Biochemist: Our target is a phage gp6-like head-tail connector protein from Bacillota: MKISDVTIDDLKEYAHVYHNEDDKLFTSILAAGKSYIKGYTGLSIEKMDELEDITIVLFVLSNEMYDNRTFSVQDDKVNFVVKSILDMHSINLL

The starting design is a 63-residue minibinder: SDVIVEARVIEIDHDDRYLIFEDEDGNIYTVYLDKLNPDWNRGILIVDDYGNVVDYVIINIPQ

A model of the two together, with the target as the first chain:
């Protein structure tokens, strides 16, 4: 699945959310997750769509944001697998 | 009815434990938290009909 094709229904299925009360939140989480990955890696959206493992990062990150909705995602709490995949594809030198 | 507001962090006060956000229209929002990350730069805010922030996602979007 391309990262550009991910919907909130996909995020909800991953998170096992079967109600619609949080749809506005999922819409915002989807946008924030894409922006985070793009900023971290420096990749274009077109390049990100070629990388299926980067789409996995979107699902994992979005689920973590949903679980902590009254708190923010913190750098020291980002999943090791997420960081490994992002670092693998990052074109940023820092 | 709640609305989604996308905003940037314009102030972090570690002593008083709050963040100030500004949206694209210049509206200002304050969020109080027990733990603050100094690198936070963006927030997605859920705002009720009274202008209160009732939920949020706060993140550091890398540049």
């Amino acid at each position: 699945m391309k990262i550009s094709d991910v919907t909130i229904d996909d995020l909800k299925e991953y998170a096992h959310v079967y109600h619609n009360e949080d749809d506005k939140l999922f819409t915002s989480i989807l946008a924030a997750g894409k922006s985070y990955i793009k900023g971290y890696t420096g990749l274009s959206i077109e390049k990100m769509d070629e990388l299926e493992d980067i789409t996995i990062v979107l699902f994992v990150l979005s689920n973590e944001m949903y679980d902590n909705r009254t708190f923010s995602v913190q750098d020291d709490k980002v999943n090791f697998v997420v960081k490994s995949i992002l670092d693998m594809h990052s074109i940023n030198l820092l | 009815s709640d609305v989604i507001v996308e905003a940037r962090v314009i102030e972090i006060d570690h002593d008083d434990r709050y963040l100030i956000f500004e949206d694209e229209d210049g509206n200002i929002y304050t969020v109080y938290l027990d733990k603050l990350n100094p690198d936070w730069n963006r927030g997605i805010l859920i705002v009720d009909d009274y202008g209160n922030v009732v939920d949020y996602v706060i993140i550091n979007i890398p540049q």

How does it sit?

Structural biologist: All the structures and binding outcomes here are predictions, with no measured affinities behind them. The binder lays its strands against the target's helices and an adjoining loop. Binder Ile44 rests on target Ser28, while binder Val57, Ile59, Ile61 and Pro62 cover target Ser35, Tyr36, Gly39, Tyr40 and Met65. Binder Trp40, Asp55 and Tyr56 meet the target loop at Ser72, Arg69 and Thr70, respectively.

Biochemist: Take the binder replacement Asn60 to Leu. How does that candidate fare?

Structural biologist: Predicted affinity is lower. Asn60, in a loop, only grazes target Tyr36 and Asp75, and the candidate has no reliable placement. Such faint contacts don't explain the drop.

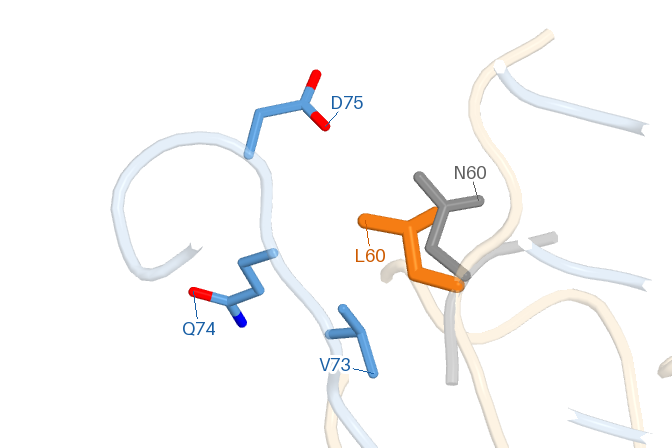
Asn60 to Leu near target Val73, Gln74 and Asp75, with the old side chain gray, the new one orange and target residues blue. Each close-up shows one of several predicted models, with close polar atoms joined by dashes; the discussion ignores those that don't recur across predictions.

Biochemist: What about Asp55 to Asn?

Structural biologist: That lowers predicted affinity, and the binding position becomes uncertain. Asp55, on strand 5, lies against target Arg69. Asn is similar in size but neutral, so it may forfeit a charge attraction.

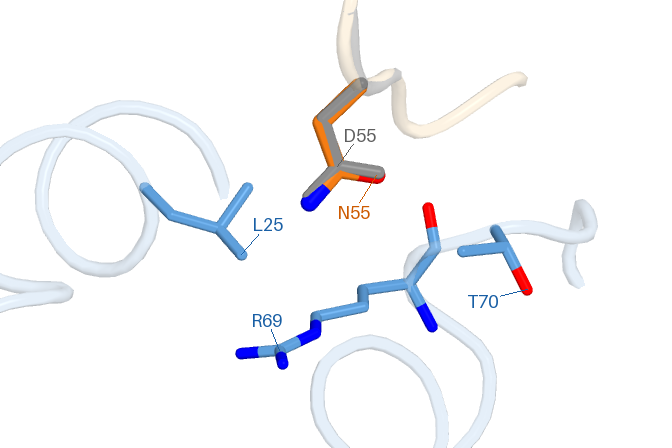
Asp55 to Asn, overlaid on the earlier pose near target Leu25, Arg69 and Thr70.

Biochemist: And Asp2 to Phe, Asn37 to Val and Tyr56 to Leu together?

Structural biologist: Predicted affinity falls, with no dependable pose. Tyr56 sat against target Thr70, whereas Asn37 only skimmed the target and Asp2 had no lasting contact. Losing the ring could matter, but the three effects can't be separated.

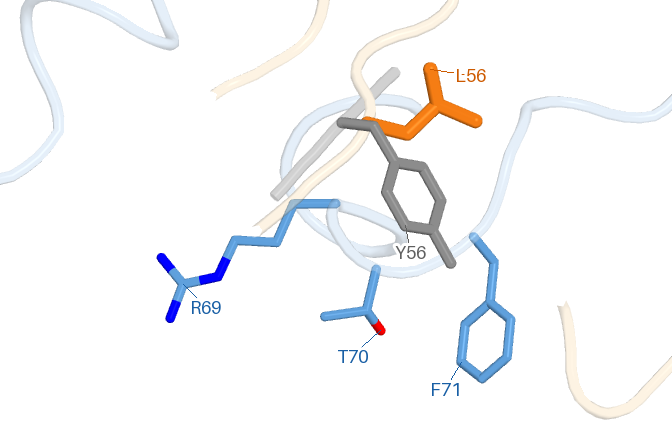
Tyr56 to Leu, overlaid on the earlier pose near target Arg69, Thr70 and Phe71.

Biochemist: What does Ile44 to Phe do?

Structural biologist: Predicted affinity is much higher, and this becomes the running best. From strand 4, Ile reached only target Ser28; Phe also covers Ala31 and Ala32. Those small helix residues probably leave room for a broad ring. The pose shifts too: binder Asp2 meets target Lys24, Ile4 moves from Lys24 to Thr27, and binder Asp39 hydrogen-bonds to target Gln74. Binder Trp40 and Asp55 lose their packing against Ser72 and Arg69.

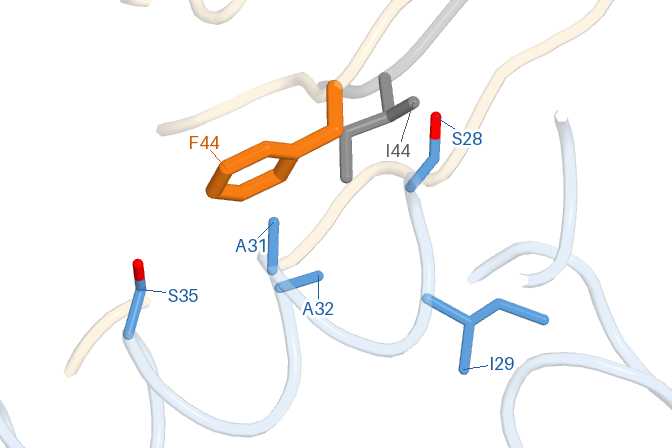
Ile44 to Phe beside target Ser28, Ala31 and Ala32.

Biochemist: Keeping Phe44, suppose we add Asp2 to Phe, Ile58 to Thr and Asn60 to Glu.

Structural biologist: Predicted affinity drops sharply. Phe2 still touches target Lys24, but Ile58's backbone hydrogen bonds to target Arg69 and Phe71 disappear, as does Asn60's to Phe71. Thr58 merely brushes Ser72, Glu60 lies against Gln74, and binder Asp39 loses its bond. The broken backbone pairing is a likely cause, whichever replacement is responsible.

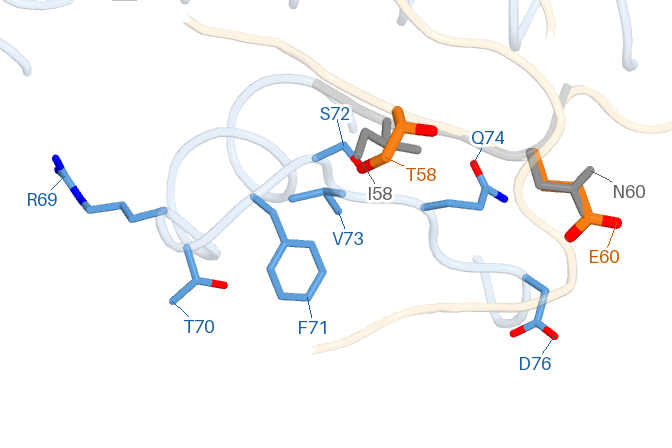
Asn60 to Glu and Ile58 to Thr along target Arg69 to Gln74.

Biochemist: How about Lys35 to Arg, Trp40 to Tyr and Asn60 to Leu?

Structural biologist: The combination has lower predicted affinity. Binder Tyr40 adds a hydrogen bond to target Thr70, and binder Val57 gains target Ala32. Leu60 keeps the backbone bond to Phe71 but loses Ser72, while Arg35 stays clear of the target. These mixed changes give no clear explanation.

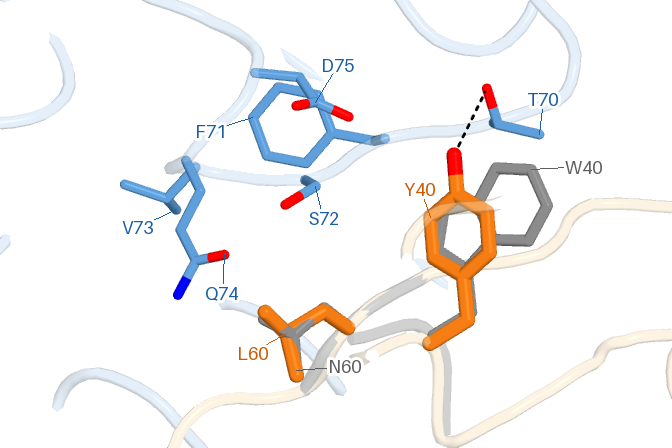
Asn60 to Leu and Trp40 to Tyr near target Thr70, Phe71 and Ser72.

Biochemist: And Trp40 to Tyr alone?

Structural biologist: Predicted affinity is about the same, so the running best stands. Both rings rest on target Thr70, and Tyr's added hydrogen bond brings no evident benefit.

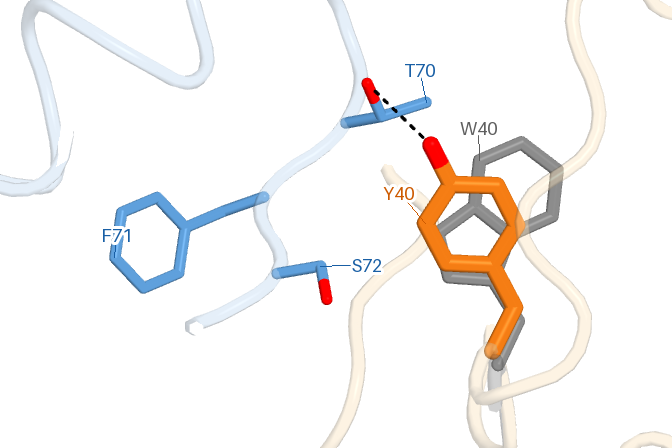
Trp40 to Tyr beside target Thr70, Phe71 and Ser72.

Biochemist: What happens with Asp2 to Ser, Phe44 to Leu and Ile61 to Met?

Structural biologist: Predicted affinity is far lower, and no convincing complex emerges. Those residues touched target Lys24, the patch around Ala31, and Ser35, respectively. Several helix contacts are altered at once, so no single replacement takes the blame.

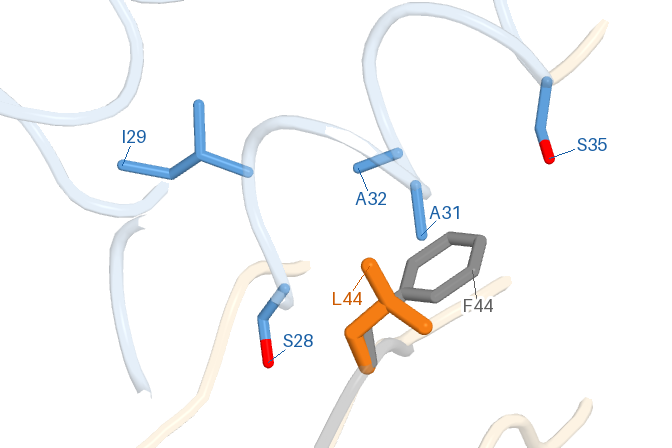
Phe44 to Leu, overlaid on the earlier pose near target Ser28, Ala31 and Ala32.

Biochemist: Consider Pro38 to Glu, Trp40 to Tyr and Asn60 to Leu.

Structural biologist: Predicted affinity is higher, and all three join Phe44 in the running best. Pro38 made no lasting contact, but Glu reaches target Ser72 and Gln74, hydrogen-bonding to the latter as binder Asp39 lets go. A flexible carboxylate plausibly suits this polar loop. Binder Tyr40 bonds to Thr70, and Leu60 retains Phe71 and Ser72. On the helix, Phe44 gains target Ser35, Val57 gains Ala32 and Ile59 gains Tyr36, though Pro62 leaves Gly39.

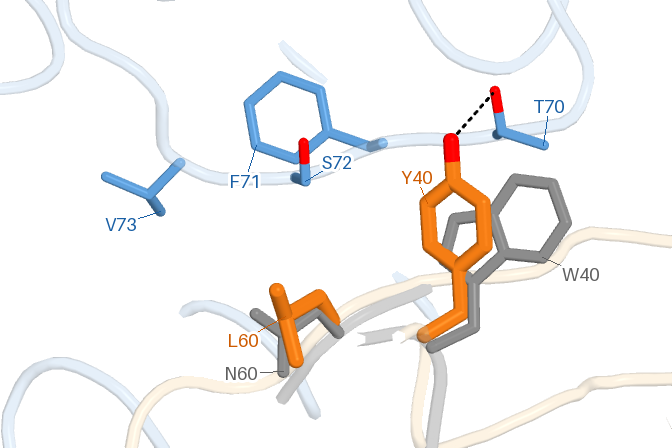
Asn60 to Leu and Trp40 to Tyr near target Thr70 to Val73.

Biochemist: From there, what about Lys35 to Arg?

Structural biologist: Predicted affinity hardly moves, and Lys stays. Neither side chain holds on to the target, though binder Ile59 loses target Tyr36. This candidate differs from the earlier Arg35, Tyr40 and Leu60 combination only by Glu38, which points to Glu38 as the useful addition.

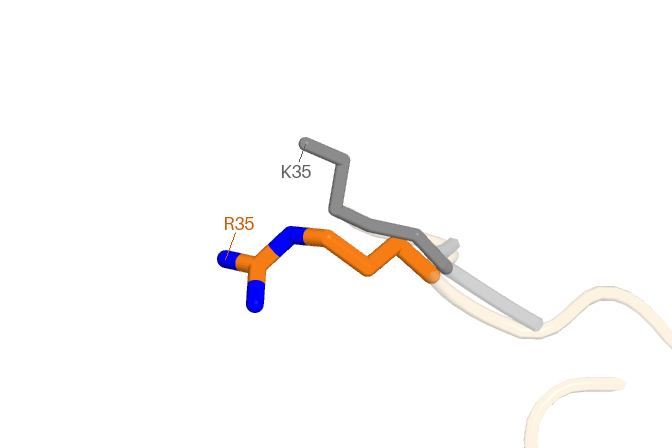
Lys35 to Arg, with no target residue near enough to draw.

Biochemist: And Phe44 to Ile?

Structural biologist: Predicted affinity is much lower. Phe spans target Ser28, Ala31, Ala32 and Ser35; with Ile the binder has no trustworthy placement. The smaller, branched side chain presumably covers too little of that surface.

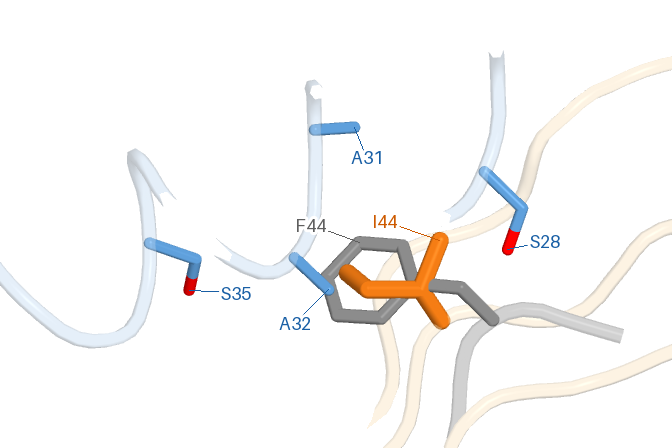
Phe44 to Ile beside target Ser28, Ala31, Ala32 and Ser35.

Biochemist: How does the binder's Tyr40 to Asn fare?

Structural biologist: It brings a large fall in predicted affinity. Asn gives up target Thr70 and only grazes Ser72. Binder Glu38 loses its packing on Ser72 and Gln74, and Phe44 loses Ser35. New contacts from binder Asp55 to target Leu25 and Pro62 to Gly39 don't compensate. The ring may help seat the surrounding interface.

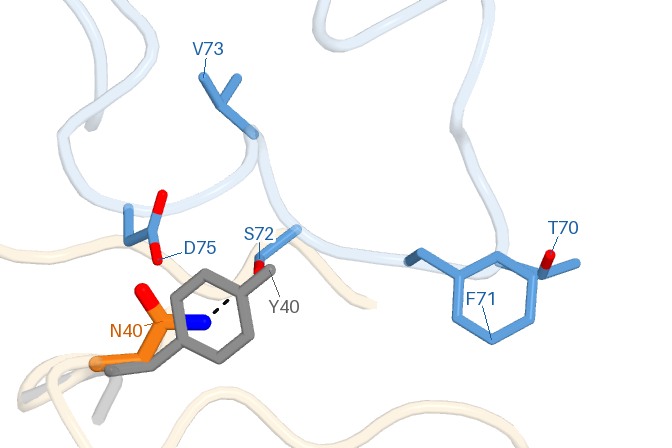
Binder Tyr40 to Asn near target Thr70, Phe71 and Ser72.

Biochemist: What of Ile61 to Thr?

Structural biologist: Predicted affinity is far lower, with the pose unresolved. Ile61 reaches from a loop onto target Ser35, Tyr36 and Gly39. Thr is also branched, but smaller and more polar, so nonpolar bulk probably matters here.

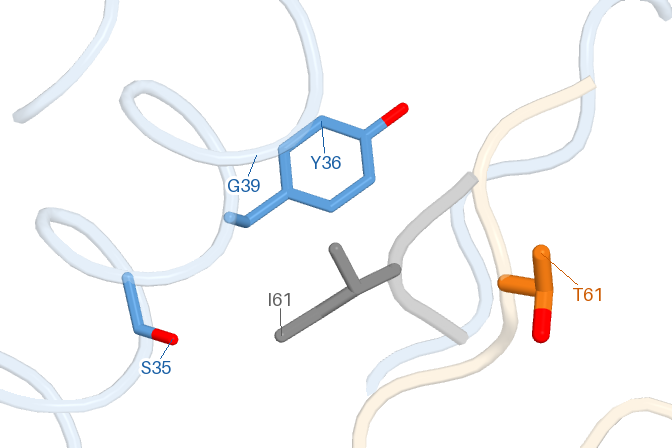
Ile61 to Thr beside target Ser35, Tyr36 and Gly39.

Biochemist: Suppose we combine Phe44 to Ser, Asp55 to Tyr and Leu60 to Phe.

Structural biologist: Predicted affinity falls steeply, and the candidate can't be placed with confidence. It removes the ring over the target helix and Asp55's salt bridge to target Arg69, while enlarging the residue beside Ser72. Any of these could contribute.

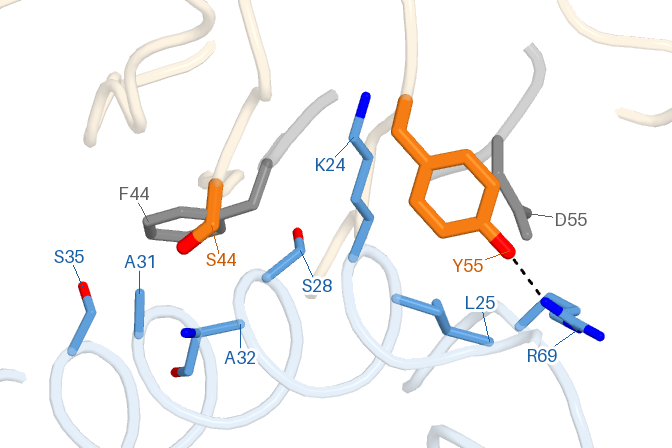
Phe44 to Ser and Asp55 to Tyr near target Ser28, Ala31, Ala32 and Arg69.

Biochemist: And Glu6 to Met, Glu38 to Leu and Phe44 to Met?

Structural biologist: Together they leave predicted affinity much lower and the arrangement uncertain. Glu6 only skimmed target Ser35. Leu38 can't reproduce Glu's side-chain bond to target Gln74, and Met44 lacks Phe's flat face, so I suspect those two more.

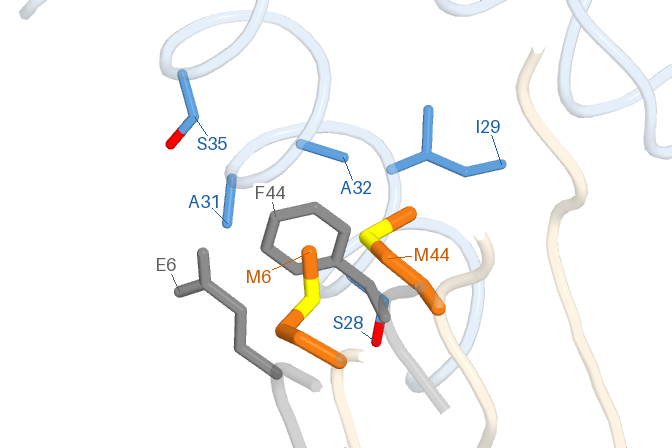
Phe44 to Met and Glu6 to Met near target Ser28, Ala31, Ala32 and Ser35.

Biochemist: What comes of Asp2 to Glu, Phe44 to Val and Leu60 to Glu?

Structural biologist: A large decrease in predicted affinity, without a credible pose. Asp2 touched target Lys24, and Leu60 lay along Phe71 and Ser72. Val44 probably covers less helix than Phe, but its effect is entangled with the others.

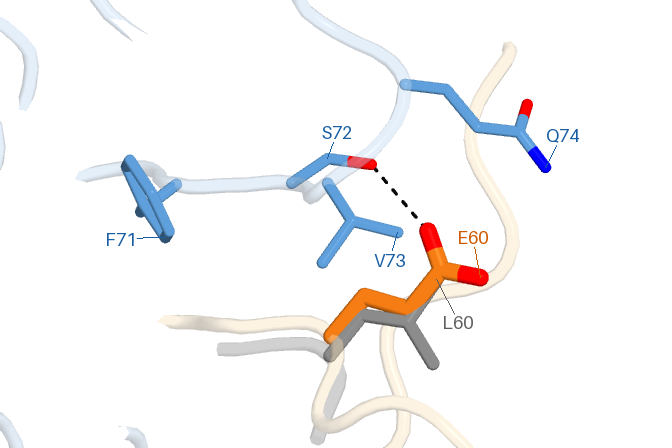
Leu60 to Glu near target Phe71 to Gln74.

Biochemist: What about the binder's Tyr40 to Phe?

Structural biologist: Predicted affinity is essentially unchanged, and Tyr stays. Phe still rests on target Thr70 without the hydrogen bond, and binder Ile4 picks up target Lys24. The ring appears to matter more than the hydroxyl.

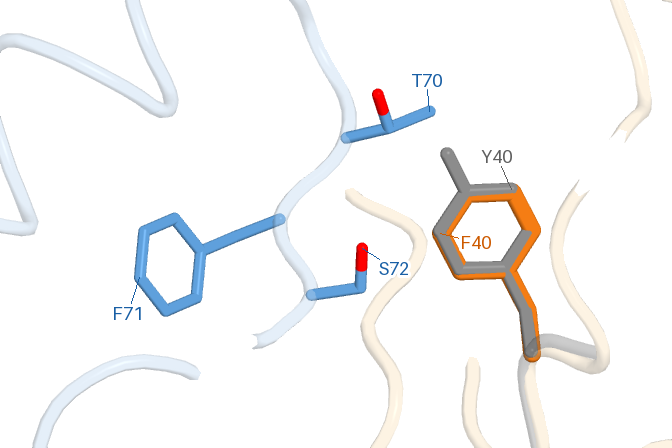
Binder Tyr40 to Phe beside target Thr70, Phe71 and Ser72.

Biochemist: And binder Tyr40 to Val, Phe44 to Trp and Ile58 to Val?

Structural biologist: Predicted affinity is far lower. Trp44 covers the same target residues as Phe, and Val58 keeps its backbone bonds while adding target Thr70. Binder Arg42 bonds to target Ser35, and Leu60 gains packing on Thr70 and Phe71. However, Val40 loses the target, Glu38 loses its packing, and Val57 leaves Ala32. That resembles the Asn40 candidate, so the missing ring is suspect, though Trp44 remains untested alone.

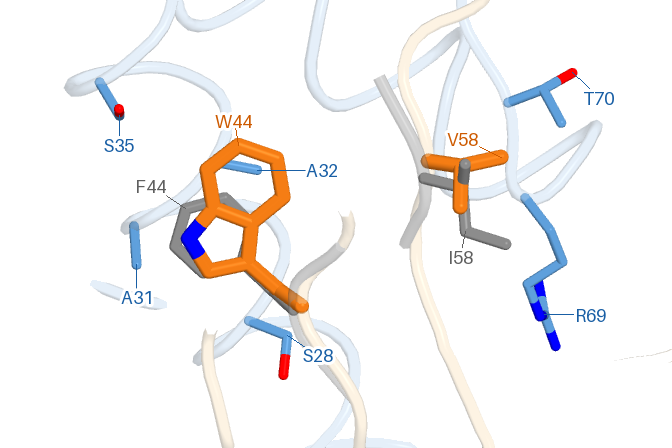
Phe44 to Trp and Ile58 to Val near target Ser28, Ala32, Ser35, Arg69 and Thr70.

Biochemist: How does Phe44 to Leu do by itself?

Structural biologist: Predicted affinity drops greatly, and no pose is well supported. Leu is hydrophobic too, but apparently can't substitute for a ring lying across target Ser28, Ala31, Ala32 and Ser35.

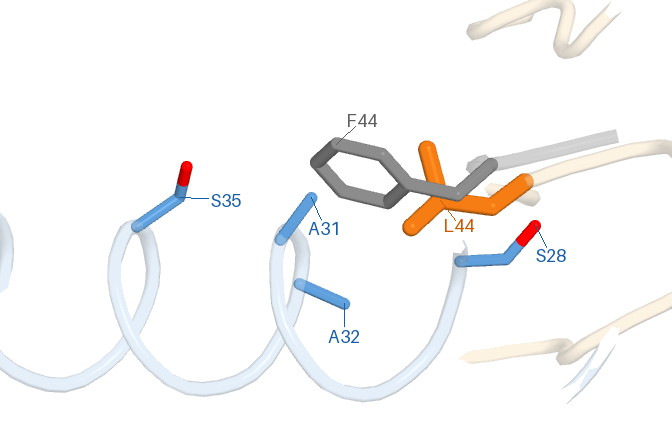
Phe44 to Leu beside target Ser28, Ala31, Ala32 and Ser35.

Biochemist: Which design comes out best overall?

Structural biologist: The one carrying Pro38 to Glu, Trp40 to Tyr, Ile44 to Phe and Asn60 to Leu. Its interface is confidently modelled, and its predicted affinity is much higher than the starting design's.

Its sequence is: SDVIVEARVIEIDHDDRYLIFEDEDGNIYTVYLDKLNEDYNRGFLIVDDYGNVVDYVIILIPQ

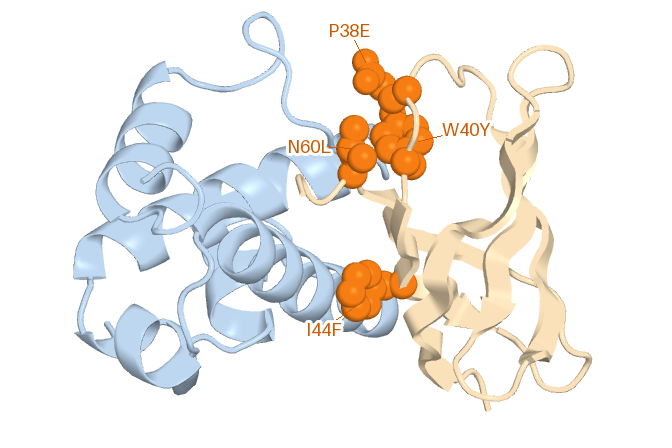
The final complex, with the target pale blue, the binder pale orange and side chains that differ from the start as orange spheres.

Biochemist: So what does this target want from a binder?

Structural biologist: The predictions favor nonpolar coverage of its helices, above all Phe at binder position 44 over target Ser28, Ala31, Ala32 and Ser35. Binder Ile61 adds bulk against target Ser35, Tyr36 and Gly39, with Val57 and Ile59 covering Ala32 and Met65.

Along the target loop, they favor an aromatic ring at binder position 40 against Thr70, Glu38 reaching Gln74, and Asp55 facing Arg69. Binder positions 58 and 60 pair with the loop through their backbones, and Leu60 has no demonstrated benefit of its own.

The predictions argue against trading Phe44 for an aliphatic residue, putting small polar side chains at binder positions 40 or 61, neutralizing Asp55, or disturbing that backbone pairing.